# Mutating a minibinder against a Streptomyces tetracycline repressor-like protein

The target is a tetracycline repressor-like C-terminal domain-containing protein from Streptomyces.

Target sequence: MARHEADRVIHDQQELSSLTSWAAWYQWRDKVVDRYRAQGTDCPLHAALSQLGTASDAASTVAGELLDQWQQQLAAGIRRMRDGDEIAHALDADREAAALLAGIQGGVLILLTTDRIAHLEAALDLGIAHLRAPGRRDR

Starting binder: SKQDEEMMGKIKALSIPDQVLIIAPILRSLYVGLPSKAQLEMVKDLIESLIKESEKGTDPESKLIVMILKMLLPMAEEFGKEAEEAEEAARRGS

Predicted complex (target, then binder):
Amino acid sequence: MARHEADRVIHDQQELSSLTSWAAWYQWRDKVVDRYRAQGTDCPLHAALSQLGTASDAASTVAGELLDQWQQQLAAGIRRMRDGDEIAHALDADREAAALLAGIQGGVLILLTTDRIAHLEAALDLGIAHLRAPGRRDR
Amino acid sequence: SKQDEEMMGKIKALSIPDQVLIIAPILRSLYVGLPSKAQLEMVKDLIESLIKESEKGTDPESKLIVMILKMLLPMAEEFGKEAEEAEEAARRGS
Repeated sequence: MARHEADRVIHDQQELSSLTSWAAWYQWRDKVVDRYRAQGTDCPLHAALSQLGTASDAASTVAGELLDQWQQQLAAGIRRMRDGDEIAHALDADREAAALLAGIQGGVLILLTTDRIAHLEAALDLGIAHLRAPGRRDR
Repeated sequence: SKQDEEMMGKIKALSIPDQVLIIAPILRSLYVGLPSKAQLEMVKDLIESLIKESEKGTDPESKLIVMILKMLLPMAEEFGKEAEEAEEAARRGS
């Protein structure tokens, strides 16, 4: 059996840092919503995970590191838009990424708890709108 | 990548139930993160390995773990197809 080595393997470009246009950001938004909407209706998976138990402290630490990596990818995407003058240079990319990540995580939690996706949609839509908005003239 | 390999090593050091509990949020976070094909292959390989190991057990926890993992595996496979299609589209559009 021929091994499919290396030369097709290395494509790490599916990172948030590759979101270099607002069209790409809205496509990403739509993918997130569609994927979580489908997952949020999968009660057997959620029930089975709950029956398995809660993560240990060690697992929670690993989960926190994964969230940190995700935030870094969001911040890189924001910086690329800022470098292209699509986001105000005064915006703190790390702080904006943290806020967007928190909103997404909260929206997902509410979806899994209530089967309502509107909080996740609002977090994404208002988060992107905030990134696109010019600074206010009077403040 | 080196960062991905380091993270996978940390995950594999956890107990099997903890690994399972982490894979679901990994897949959920990867939905948002636009995961690379390599990251998805690593997650898929982990899921397959855990199924193989957990099927050796007949106790209720092992059966629950296998059931959860078999629900997660199609998600990882679907994301892999999407990542592969996106890579092909980017290559042909460039």

Every structure and binding effect described here is a computational prediction, not a measurement.

## Step 1: R28S and L64F

The R28S/L64F variant is predicted to bind much less strongly than the starting binder. S28 keeps the backbone hydrogen bond to target Y36 and adds another bond to it, but gives up arginine's packing against Y36 and Q39. F64 loses leucine's hold on target A48, Q51 and L52, and the binder shifts. Either loss could be responsible. The starting binder remains the working design.

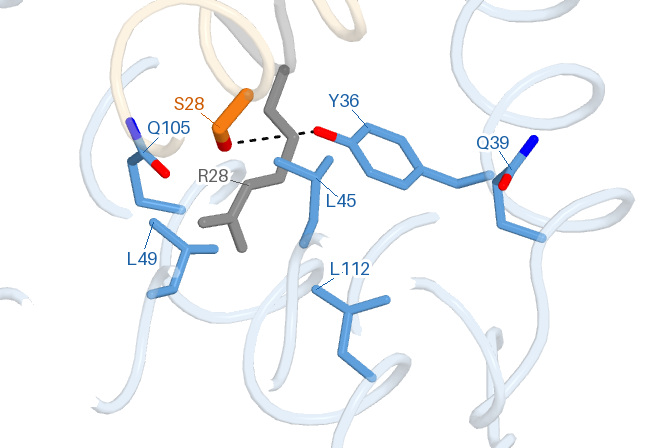
R28S, with the old side chain gray, the new one orange, and target residues including Y36 and Q39 blue. Here and below, any dashes link polar atoms that lie close in one sampled model; only those that persist from model to model count as bonds in the text.

## Step 2: S29A and V32L

Following S29A and V32L, the modelled complex is about equally stable. In the binder's central loop, A29 settles against target W70, which serine only grazes, while L32 loses valine's packing and its backbone hydrogen bond to target W28. Binder L34 also picks up target W70 and Q73, so gains and losses may cancel. Neither mutation is kept.

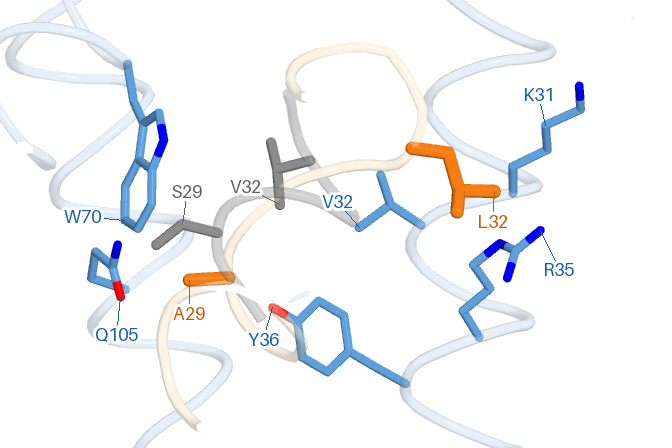
V32L and S29A near target V32, Y36 and W70, with the old binder overlaid on the new pose.

## Step 3: P25F and P35M

For the complex, P25F with P35M is a predicted affinity-enhancing change. P25, in binder helix 2, has no lasting contact, whereas phenylalanine reaches a hydrophobic patch formed by target A63, L66, L67 and W70. Loop residue 35 goes from brushing target Q14 to no steady contact, and the pose shifts. Covering the patch is the likelier source of the gain, though the mutations are not tested separately. Both enter the working design.

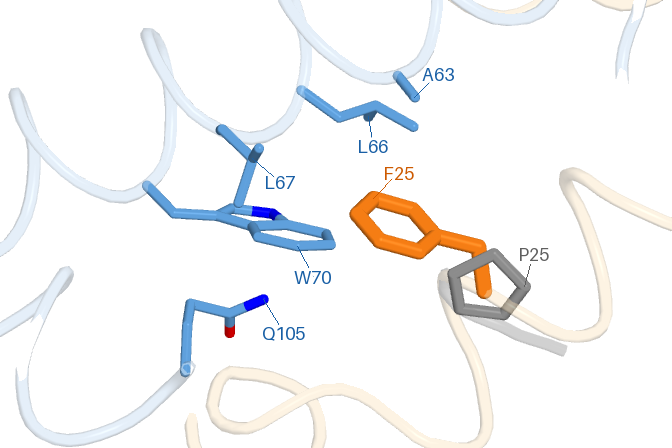
P25F beside target A63, L66, L67 and W70.

## Step 4: L14F and L34A

In the prediction, the L14F/L34A variant binds less strongly than the working design. F14 meets the same target residues as leucine (A58, A59 and V62), so its bulk finds no new partner. Shortening loop residue 34 trades target L19 and W28 for E15, probably a poor exchange of hydrophobic surface. Binder E82 also loses its salt bridge to target R35. Both mutations are dropped.

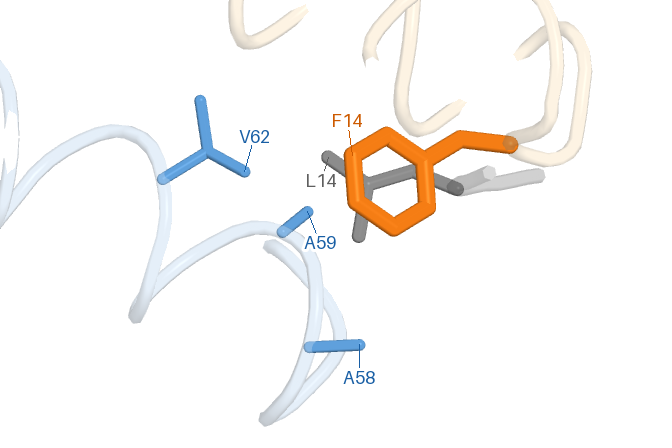
L14F beside target A58, A59 and V62.

## Step 5: L14W and A24F

With L14W and A24F, the complex is computed to be far less stable, and the pair is discarded. W14 still lies against target A58, A59 and V62, while F24 extends alanine's contact with target L49 to L45 and H46. However, binder I22 loses target A59 and binder R28 loses target L49. The large rings may crowd places where helix 2 already fits closely.

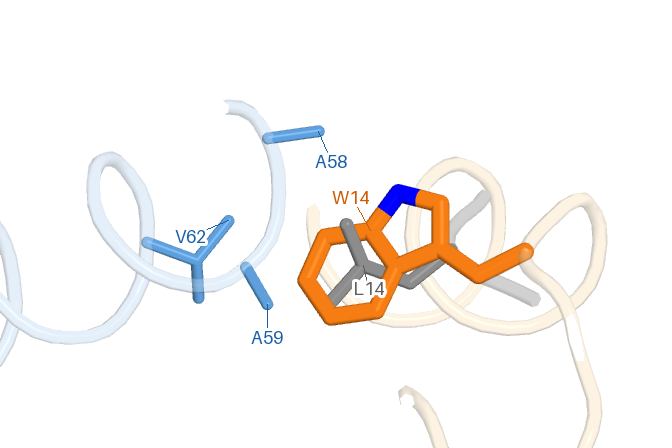
L14W next to target A58, A59 and V62.

## Step 6: D18L and R91W

D18L with R91W is predicted to reduce affinity sharply. D18, early in helix 2, hydrogen-bonds to both the backbone and side chain of target S56. Leucine stays against target S56 and A59 but cannot make those bonds. Position 91 is off the interface before and after, which makes the lost polar anchor the likely cause. The working design stands.

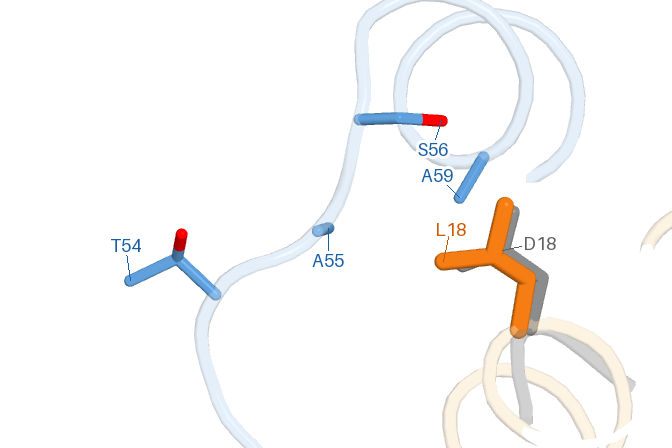
D18L with target T54, A55, S56 and A59.

## Step 7: P17Y and G33Y

The P17Y/G33Y variant is expected to bind about as strongly as the working design. Y17 rests on target L52, as proline does. Y33 covers target K31, V32 and R35, where glycine only skims R35. The added surface may be offset by losses elsewhere, including the salt bridge from binder E82 to target R35. Neither is carried forward.

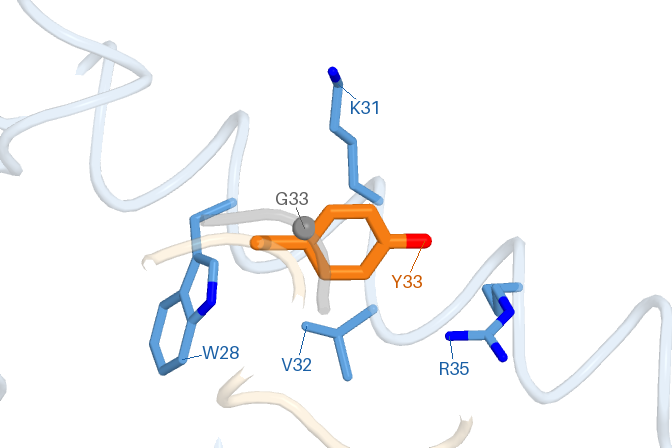
G33Y near target W28, K31, V32 and R35.

## Step 8: I68Y and L72V

After I68Y and L72V, the modelled complex is less stable. On binder helix 4, I68 sits against target A48, L49 and L52; tyrosine gains L45 but lets go of L52. V72 still touches target L45 with a smaller side chain. Helix 2 loses contacts too, suggesting that the ring disturbs how the helices sit together, although L72V may contribute. Both are rejected.

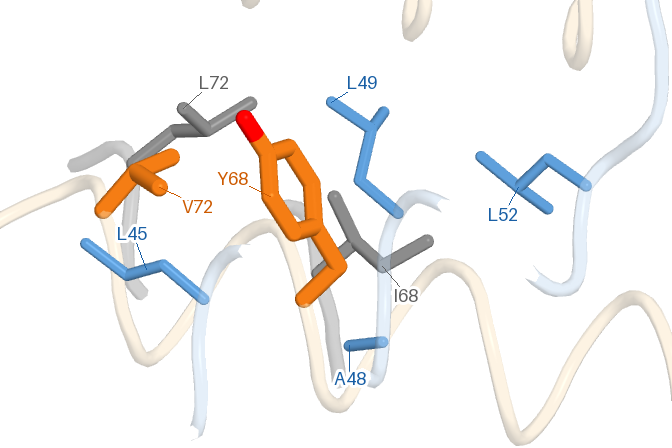
I68Y and L72V with target L45, A48, L49 and L52.

## Step 9: Q3E and R28M

Q3E with R28M is computed to be an affinity-neutral change and is not kept. E3, in helix 1, loses glutamine's contact with target Q69. M28 preserves the backbone hydrogen bond to target Y36 and lies against L45 and L112 instead of L49. This suggests that a long side chain matters more at binder position 28 than a positive charge.

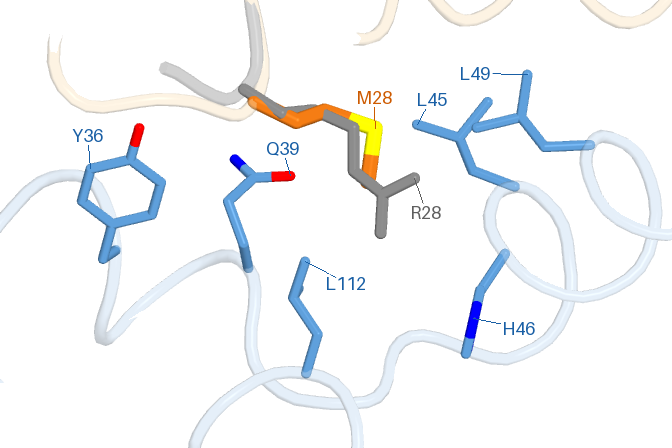
R28M among target Y36, L45, L49 and L112.

## Step 10: P17T and I22F

The P17T/I22F variant is predicted to bind far more weakly than the working design, which stays unchanged. T17 retains proline's contact with target L52, and F22 adds target L66 to isoleucine's A59, V62 and A63. The contacts do not explain the drop, though a rigid ring could be awkward this close to the target helix.

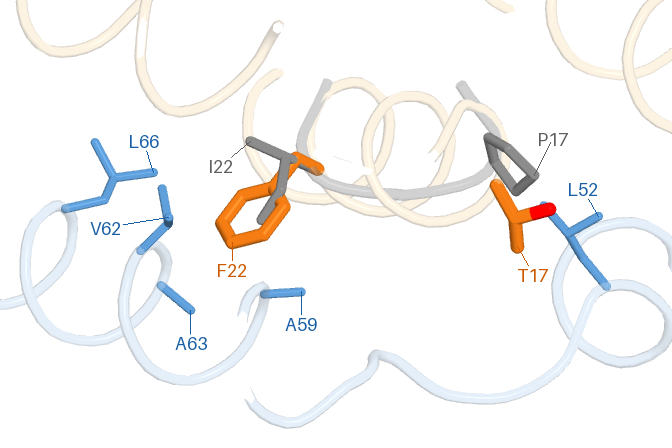
I22F and P17T with target L52, A59, V62, A63 and L66.

## Step 11: L14D and E87Y

Following L14D and E87Y, the predicted complex is much less stable. Aspartate abandons leucine's nonpolar patch of target A58, A59 and V62. The binder shifts, and its D18 loses the bond to the backbone of target S56. Neither E87 nor Y87 holds a contact, so the charge at position 14 is the more plausible culprit. Neither mutation stays.

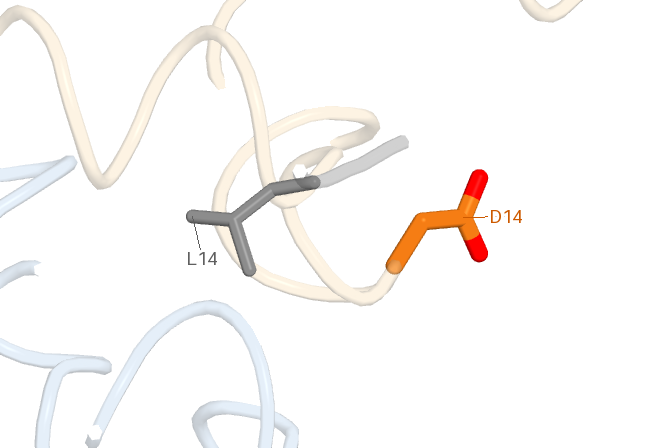
L14D, with the old binder overlaid on the new pose and no target residue near enough to draw.

## Step 12: R28M and I68W

R28M with I68W is modelled as an affinity-reducing change and is set aside. M28 keeps its backbone bond to target Y36 and adds L45, V108 and L112 to L49. W68 leaves target L49 and L52 for A47 and Q51, while binder L64 loses target A48. Since R28M is tolerated in step 9, suspicion falls on the tryptophan, echoing the tyrosine in step 8.

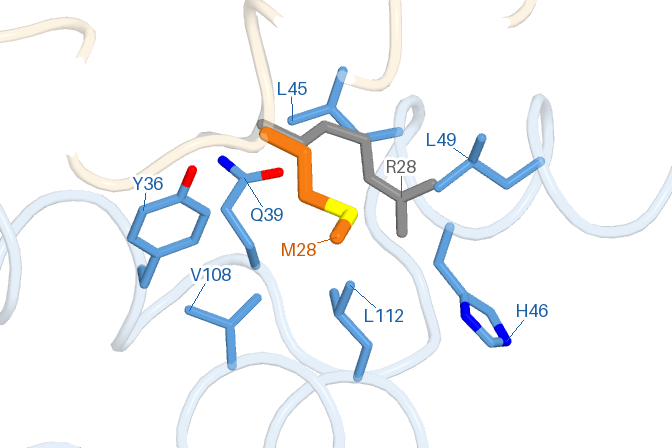
R28M among target Y36, L45, L49, V108 and L112.

## Step 13: L30P and M71Y

The L30P/M71Y variant is predicted to bind much more strongly than the working design. P30 retains leucine's contacts with target Y36 and I104, adds V32, and makes a backbone hydrogen bond to W28. Neighbouring binder Y31 now reaches target W28 and I104. Proline restricts the backbone and may hold this loop in a shape that fits. On helix 4, Y71 keeps target L45 and exchanges P44 for a hydrogen bond to D42. Both mutations join the working design.

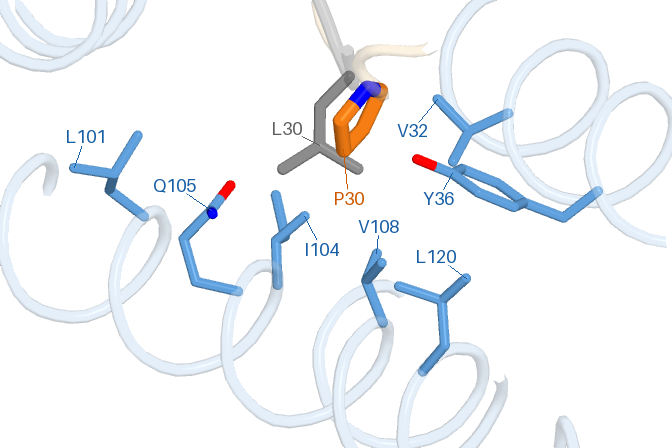
L30P near target V32, Y36, L101 and I104.

## Step 14: I26V and L64M

With I26V and L64M, the computed complex is about as stable as before. The shorter V26 still reaches target L66 and W70, and M64 holds target A48 and Q51 while losing L52. Both sites appear to tolerate these modest hydrophobic swaps, but neither is adopted.

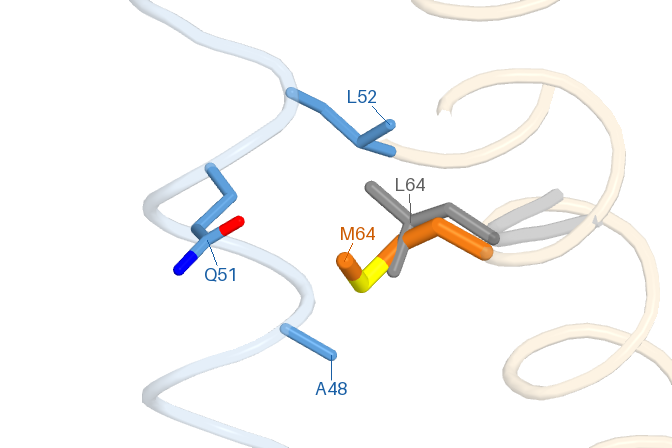
L64M beside target A48, Q51 and L52.

## Step 15: I22E and A86T

I22E with A86T is predicted to be affinity-neutral. Glutamate keeps isoleucine's contacts with target A59, V62 and A63, perhaps using its methylenes while the charge points toward solvent. Position 86 remains off the interface. Alongside step 10, this hints that position 22 accepts a flexible chain more readily than a ring. The working design is unchanged.

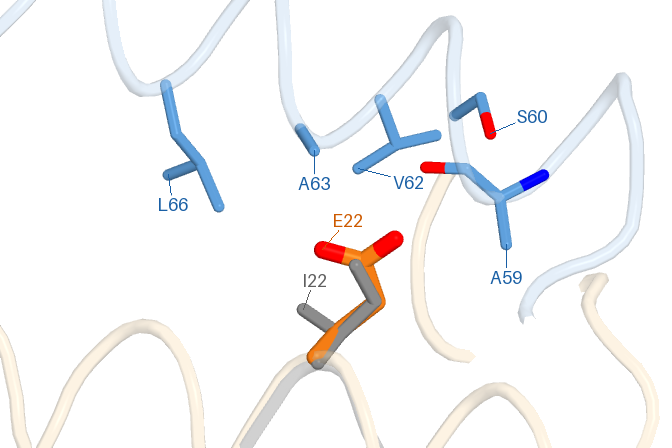
I22E near target A59, V62 and A63.

## Step 16: I68G and E87L

The I68G/E87L variant seems, as modelled, to bind about as strongly as the working design. Glycine gives up target A48, L49 and L52 and only grazes L45. Meanwhile, binder L72 regains target L45, and the previously idle position 87 reaches target Q13. Either these contacts compensate, or I68 contributes less than its location suggests. Neither mutation is kept.

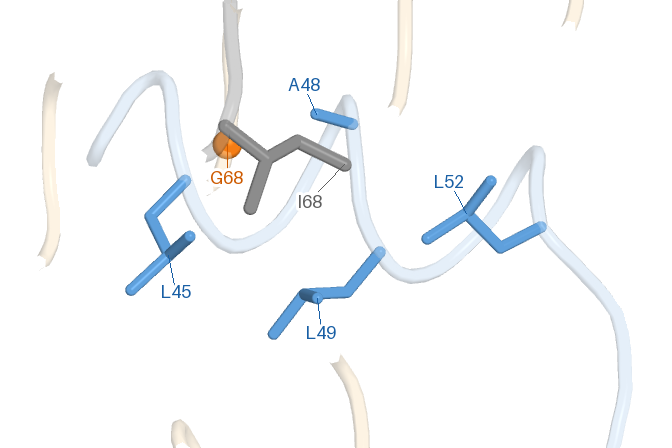
I68G with target L45, A48, L49 and L52.

## Step 17: I68L and E87M

Following I68L and E87M, the complex is expected to be about equally stable. Leucine matches isoleucine in size and reproduces its contacts with target A48, L49 and L52. M87 gains a contact with target Q13, without evident benefit. The working design carries on without them.

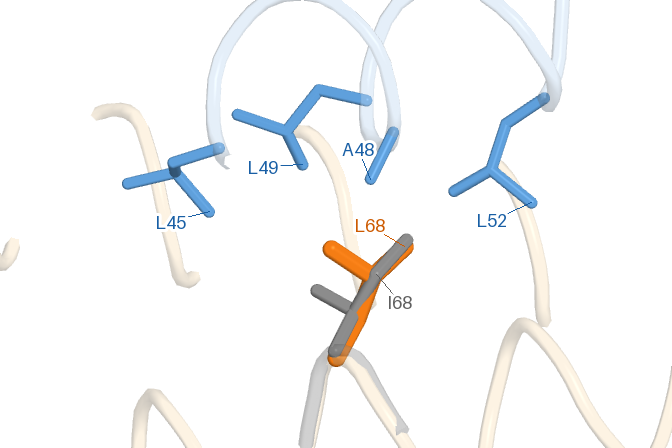
I68L with target L45, A48, L49 and L52.

## Step 18: G33H and Y71M

G33H with Y71M is computed to be affinity-neutral and is not adopted. Restoring methionine swaps the hydrogen bond to target D42 for contact with P44. H33 covers target K31, V32 and R35, which glycine hardly reaches, and binder residues 27 to 29 gain backbone hydrogen bonds with target R35. This hints that L30P matters more than M71Y in step 13, although H33 could be masking a loss.

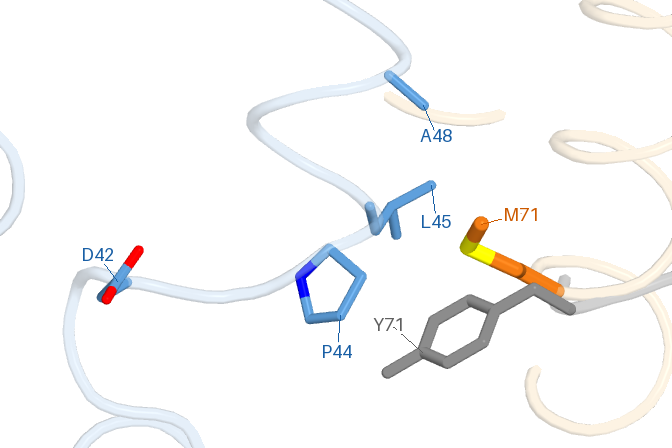
Y71M beside target D42, P44, L45 and A48.

## The final design

The best design comes from step 13. It carries P25F, L30P, P35M and M71Y and is predicted to bind much more strongly than the start, with a confidently modelled interface.

Final binder: SKQDEEMMGKIKALSIPDQVLIIAFILRSPYVGLMSKAQLEMVKDLIESLIKESEKGTDPESKLIVMILKYLLPMAEEFGKEAEEAEEAARRGS

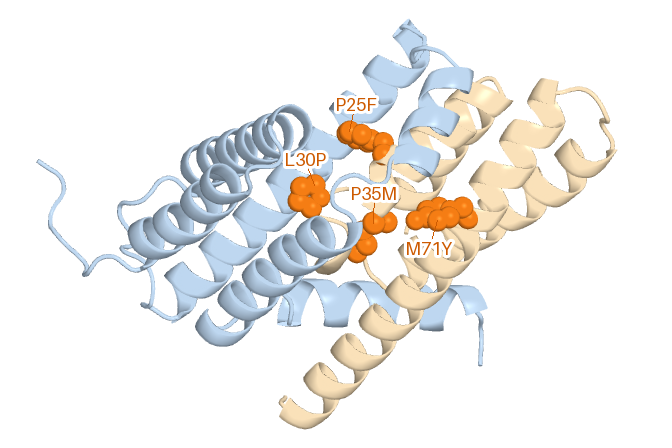
The final complex, with the target pale blue, the binder pale orange and the mutated side chains as orange spheres.

## What this target wants from a binder

The predictions favor a largely hydrophobic interface with a few polar anchors, though paired mutations make each position's role an inference. The gains come with an aromatic at binder position 25, against target A63, L66, L67 and W70, and a proline at binder position 30, whose loop meets target W28, Y36 and I104.

They also favor keeping binder L14 on target A58, A59 and V62, binder D18 bonded to target S56, and binder L34 on target L19 and W28. Position 28 suits a long chain such as arginine or methionine. On helix 4, facing target L45 to L52, medium-sized nonpolar chains suit positions 64 and 68, although 68 also tolerates glycine, and position 71 accepts tyrosine or methionine.

The main thing to avoid is aromatic bulk where the binder already fits: variants with rings at 14, 22, 24, 64 or 68 all lose predicted affinity, as do those with aspartate at 14 or leucine at 18. Extra contacts from positions 33 and 87 bring no clear gain. A large ring looks most useful where it covers hydrophobic target surface that is still open, as at position 25.